Engineer: The target is the ethanolamine utilization protein EutM from Myxococcia.

Target sequence: MAEALGMIECMSFPAILEAADVMLKLATVQFISIEKTGGGCVTVLVSGELRAVKDAIELGVQAAEKVGEVLSLHVIDNAHPALFEHMKQSTSRL

Starting minibinder: SSPKEMKAIYMVMDLLVEFVENGEPVEELLKKVKKVLDKNRKVISPTMKSLILIVVQLVIENN

Backbone model:
């Protein structure tokens, strides 16, 4: 089954930690990575079924906004498997 | 996050800032991070602890 990719970009690690924590606790998504994305910004990446990823993004943004600034969010439906191959090199299991 | 969990998060962030700014050895950063996490283990959830360590590793790898 094809999986969706969800991303939240924030200005700070505390905001990303809040977003990631809420997403993993409250939605049925898998953690992929946390990455520095240039200009001092940080992005968390998760994957799962499209509806679960959309739910995770909504909950994660609400959590992150309590702590810091959310810059962007993205959902990629039916992401190509090769996209995940490059990300897995940086991923730790949770 | 509870107020106590957030305090622990910000303590780790301060250690990361100090590490980047002062060029401390990685070994010293990890000792300090471990001390904060151990002292606060009852208030930091297992999920948040894992995420914090991923962030610590990310900062180490980029400096």

Analyst: Every structure and every effect on binding here is a computational prediction, not a measurement.

Engineer: Binder S1, in a loop, hydrogen-bonds to target E18, and L51 on binder helix 3 rests against target A20, D21, L24 and F31. Does S1→Y + L51→F leave binding unchanged?

Analyst: No, predicted binding drops sharply, and the binder cannot be placed reliably. Phenylalanine may be too bulky for the leucine's site, though either replacement could be responsible. The starting design remains the current lead.

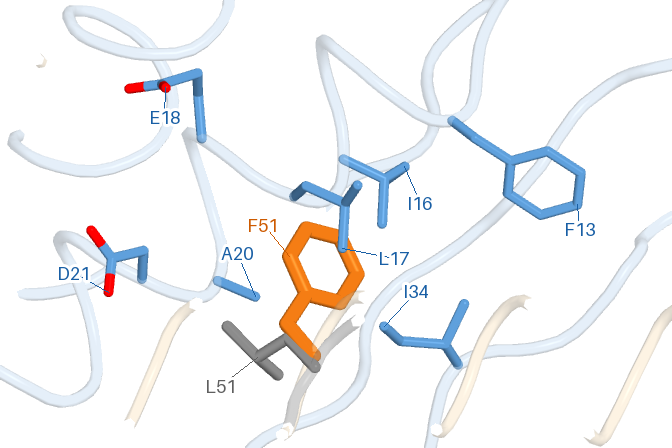
Binder L51→F overlaid on the earlier pose, with the old side chain gray, the new one orange, and target residues including A20 and D21 blue. Here and below, any dashes link polar atoms that lie close in one sampled model; the discussion ignores those that don't recur across predictions.

Engineer: Y10 on binder helix 1 lies against target P14. Does Y10→H compromise recognition of the target?

Analyst: Yes, predicted recognition is badly compromised. H10 still meets P14, but binder I52 loses target L17, and binder S1 now reaches target E18 through a backbone hydrogen bond instead. These small shifts don't readily explain so large a drop.

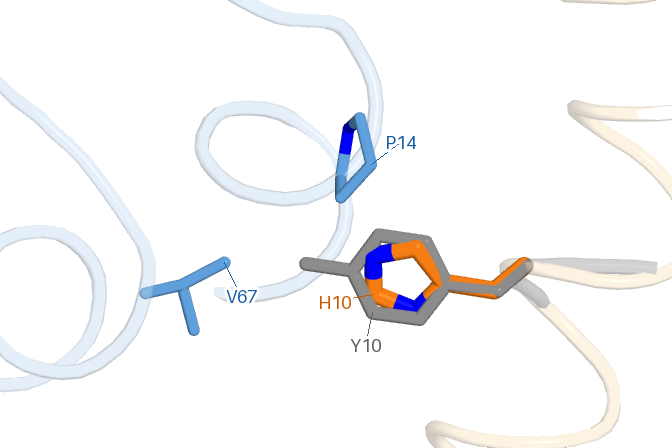
Binder Y10→H beside target P14 and V67.

Engineer: Say whether Y10→K + L51→F raises binding. It replaces the binder's ring on target P14 and its leucine beside target L24.

Analyst: It doesn't; it greatly lowers predicted binding. The binder docks differently, with K10 lacking a stable partner and F51 against target L5, M7, L45, H74 and I76. The phenylalanine may fit that largely hydrophobic patch more easily than the original site.

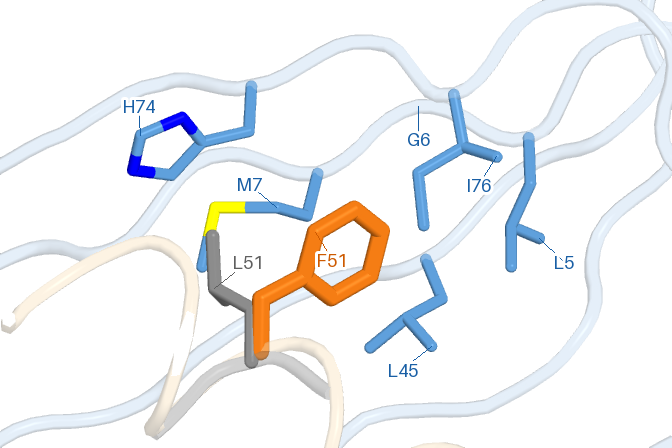
Binder L51→F near target L5, M7, L45, H74 and I76, with the earlier binder overlaid on the variant's pose.

Engineer: At those same two contacts, what happens to binding when the binder carries Y10→M + L51→F?

Analyst: Predicted binding deteriorates severely. The pose changes again, with M10 on target N78 and F51 on the same alternative patch. That casts suspicion on the shared L51→F, although both variants also remove Y10.

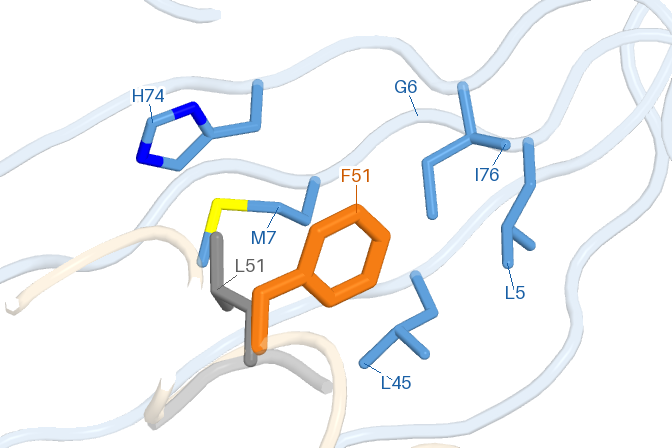
Binder L51→F near target L5, M7, L45, H74 and I76, with the earlier binder superimposed on the variant's pose.

Engineer: On binder helix 3, I52 touches target L17 and V59 touches target F13. For binding, is I52→T + V59→I an improvement or a regression over the current lead?

Analyst: A predicted regression. I59 keeps F13, but T52 only grazes L17. Binder M6 and I9 lose target E18 and P14 respectively, while binder S1 adds a backbone hydrogen bond to E18. Smaller, polar threonine may cover a leucine poorly, but its effect isn't isolated.

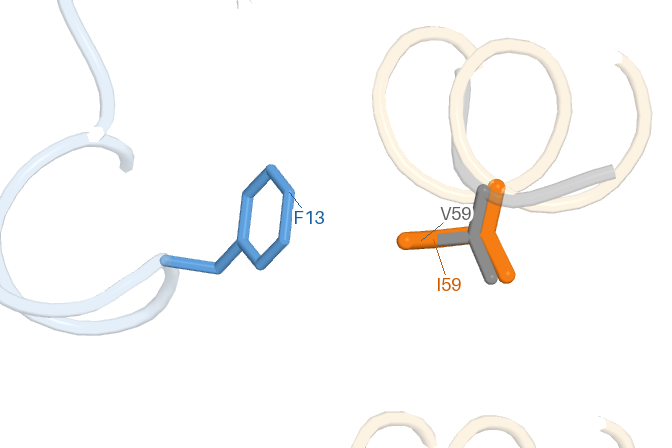
Binder V59→I beside target F13.

Engineer: N40 on binder helix 2 has no lasting contact with the target. Suppose I say N40→H would impair recognition. True?

Analyst: Not true; predicted recognition stays about steady. H40 doesn't engage the target either, and the starting design is still the current lead.

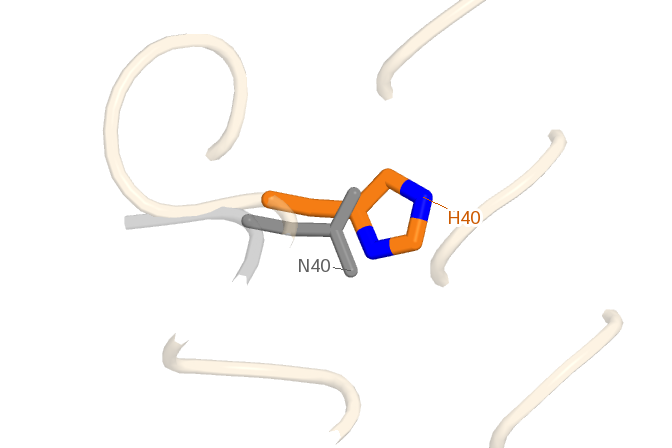
Binder N40→H, with no target residue close enough to draw.

Engineer: Binder Y10 sits on target P14, while N62, at the end of binder helix 3, just brushes target K36. Does Y10→Q + N62→F leave binding unchanged?

Analyst: No, predicted binding falls steeply. F62 settles against K36 and binder S1 gains a backbone hydrogen bond to target E18, but Q10 holds no stable contact and binder M6 loses E18. Aromatic rings stack well on proline, so losing tyrosine may hurt, though F62 could share the blame.

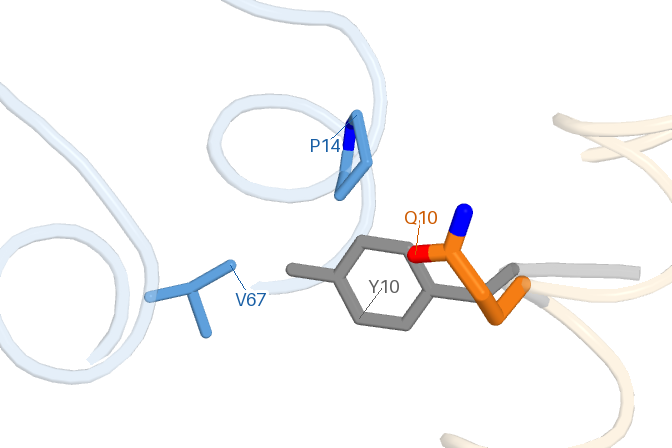
Binder Y10→Q with target P14 and V67.

Engineer: V55 on binder helix 3 nestles among target F13, L17 and I34. Does V55→E compromise recognition?

Analyst: Yes, predicted recognition suffers heavily, and no dependable pose emerges. The likely cause is the cost of burying a negative charge among hydrophobic side chains.

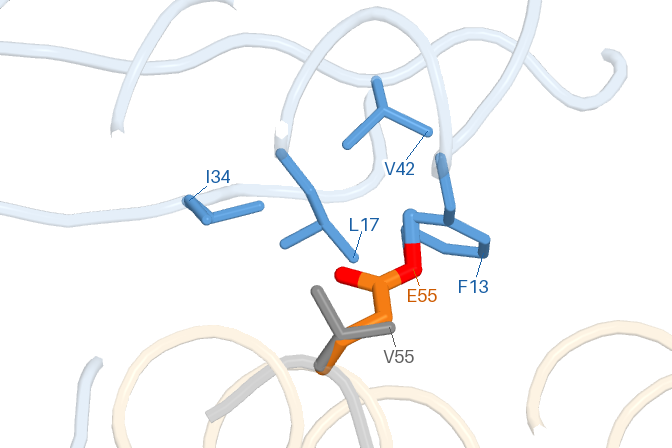
Binder V55→E with target F13, L17, I34 and V42.

Engineer: On binder helix 1, A8 has no stable target contact, and Y10 covers target P14. Say whether A8→V + Y10→H raises binding.

Analyst: It does in the prediction, and this variant becomes the current lead. H10 keeps P14, and binder S1 adds a backbone hydrogen bond to target E18. Since Y10→H alone fares so poorly, A8→V makes the difference when histidine is present. V8 doesn't engage the target, so it may act through the binder's own packing.

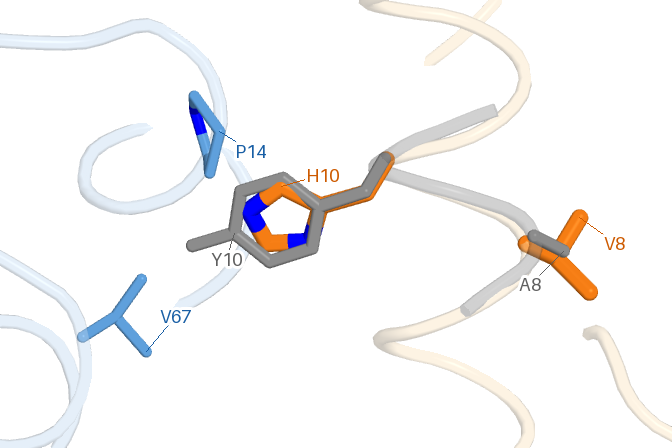
Binder A8→V + Y10→H with target P14 and V67.

Engineer: Binder L51 still lies against target A20, D21, L24 and F31. What happens to binding with L51→G?

Analyst: It is expected to deteriorate greatly, and the binder's placement becomes uncertain. Glycine probably leaves the site empty and may also loosen helix 3.

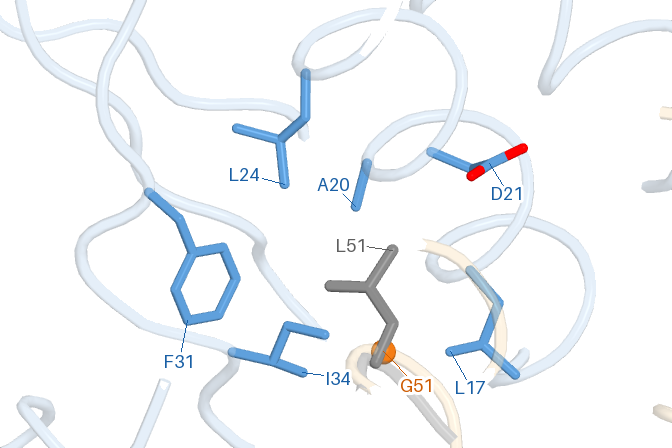
Binder L51→G overlaid on the earlier pose, near target A20, D21, L24 and F31.

Engineer: L51→F + N62→P changes that leucine and the binder asparagine that grazes target K36. Is it an improvement or a regression over the current lead?

Analyst: A large predicted regression. The binder shifts, putting F51 on target L5, G6, M7, L45, H74 and I76, while P62 has no lasting contact. Proline may fray the helix end, but the recurring move points toward F51.

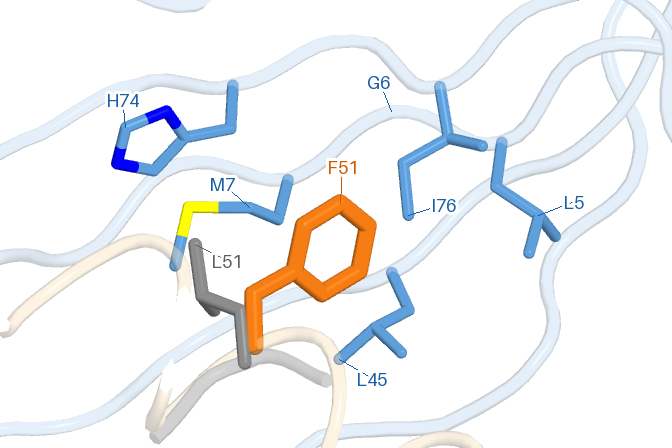
Binder L51→F near target L5, G6, M7, L45, H74 and I76, with the earlier binder overlaid on the variant's pose.

Engineer: L58 on binder helix 3 contacts target F13, I34, E35 and K36. Suppose I say L58→Y would impair recognition. True?

Analyst: True, predicted recognition is severely impaired, with no trustworthy pose. Tyrosine's rigid ring and hydroxyl probably don't fit a space that suits leucine.

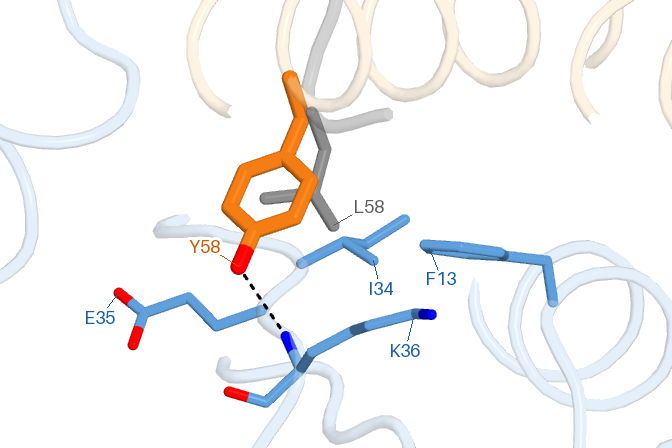
Binder L58→Y with target F13, I34, E35 and K36.

Engineer: Binder N40 still has no stable target partner. With V8 and H10 in place, does N40→H leave binding unchanged?

Analyst: No, predicted binding goes up, and H40 joins the current lead. It makes no lasting target contact, so the contacts don't explain the gain. The same replacement is about neutral in the starting design, suggesting that its value depends on the rest of the binder.

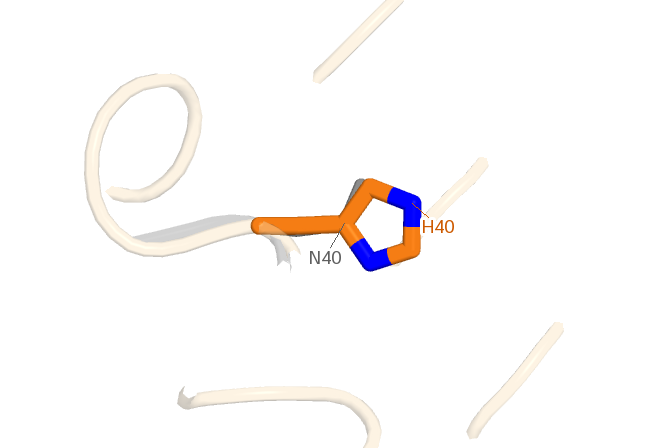
Binder N40→H, with no target residue near enough to show.

Engineer: On binder helix 1, M6 touches target V67, and M13 touches target F13 and P14. Does M6→Q + M13→F compromise recognition?

Analyst: Yes, predicted recognition is far poorer, and the pose is unresolved. Glutamine may weaken a hydrophobic contact, or phenylalanine may crowd a spot where methionine can bend. This variant can't separate the two.

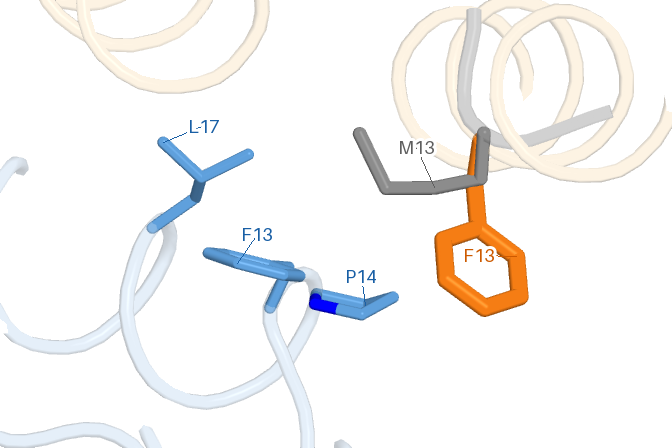
Binder M13→F with target F13, P14 and L17.

Engineer: I54 on binder helix 3 meets target F31, I34 and L94. Say whether I54→F raises binding.

Analyst: It doesn't; it lowers predicted binding. F54 keeps F31 and I34 but trades L94 for target S33. Binder E61 gains a salt bridge to target R93, while binder I52 loses target L17. The larger ring may nudge the helix, costing more in packing than the salt bridge returns.

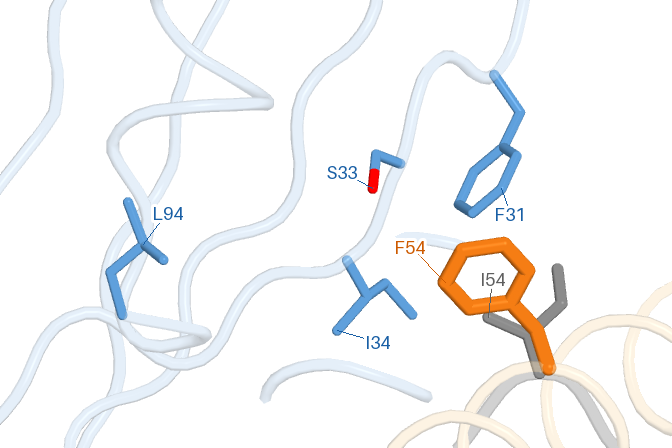
Binder I54→F with target F31, S33, I34 and L94.

Engineer: In the current lead, binder L58 rests on target F13, I34 and K36. Is L58→M an improvement or a regression?

Analyst: A predicted regression. M58 keeps those partners and also touches target E35, but binder I54 loses target I34. Leucine's compact, branched shape seems to fit better than a longer, flexible chain.

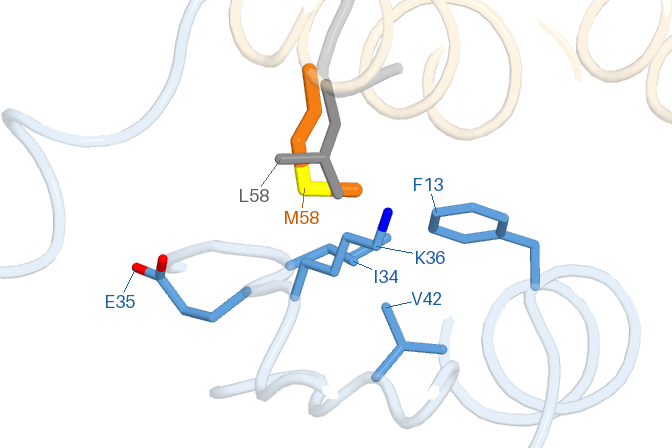
Binder L58→M with target F13, I34, E35, K36 and V42.

Engineer: Binder I52 lies on target L17, and binder L58 on target F13, I34 and K36. What happens to binding with I52→W + L58→K?

Analyst: Predicted binding deteriorates sharply, leaving no reliable pose. Tryptophan may be too large, and lysine would bring a positive charge to a hydrophobic site beside K36. Either could be responsible.

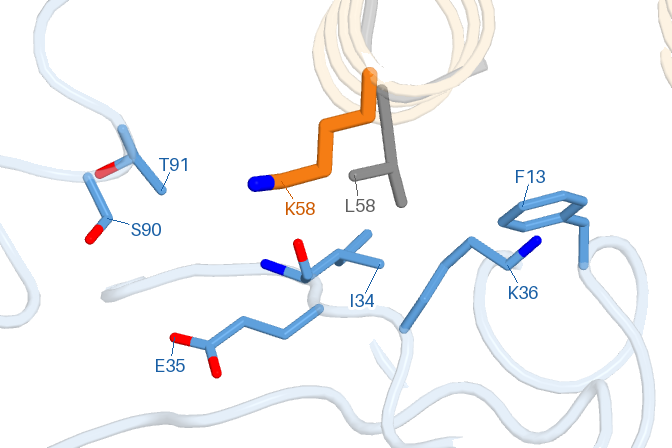
Binder L58→K overlaid on the earlier pose, near target F13, I34, E35 and K36.

Engineer: Which design comes out best overall?

Analyst: The one carrying A8→V + Y10→H + N40→H. It is predicted to bind better than the starting design, and its interface is modelled with confidence.

Final sequence: SSPKEMKVIHMVMDLLVEFVENGEPVEELLKKVKKVLDKHRKVISPTMKSLILIVVQLVIENN

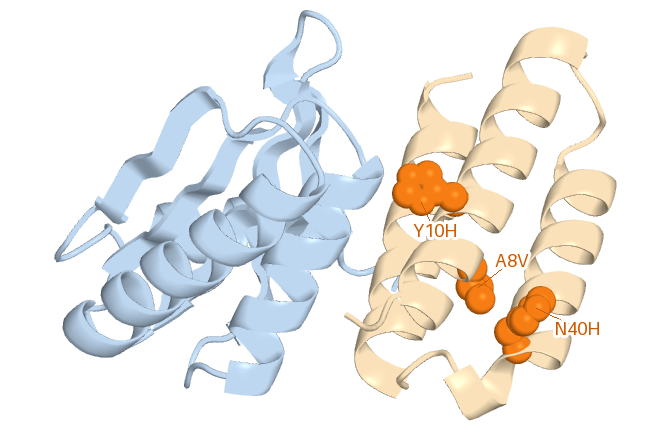
The whole final complex, with the target pale blue, the binder pale orange, and the side chains that differ from the start as orange spheres.

Engineer: What does this target want from a binder?

Analyst: The predictions favor compact, branched hydrophobic side chains along binder helix 3. L51 sits against target A20, D21, L24 and F31, and I54 against target F31, I34 and L94. Binder I52, V55 and V59 together cover target L17 and F13, while binder L58 meets target F13, I34 and K36.

On helix 1, binder I9, H10 and M13 gather around target P14, and binder M6 reaches target V67. Binder H10 is favored only in the company of V8, and H40 helps in the design carrying both, so positions without target contacts appear to matter too. At the edges, binder S1 and S45 hydrogen-bond to target E18 and K25 respectively.

The predictions disfavor glycine at binder position 51, glutamate at 55, phenylalanine at 54, and tyrosine or even methionine at 58. Phenylalanine at 51 also looks worth avoiding, although it appears only alongside other replacements.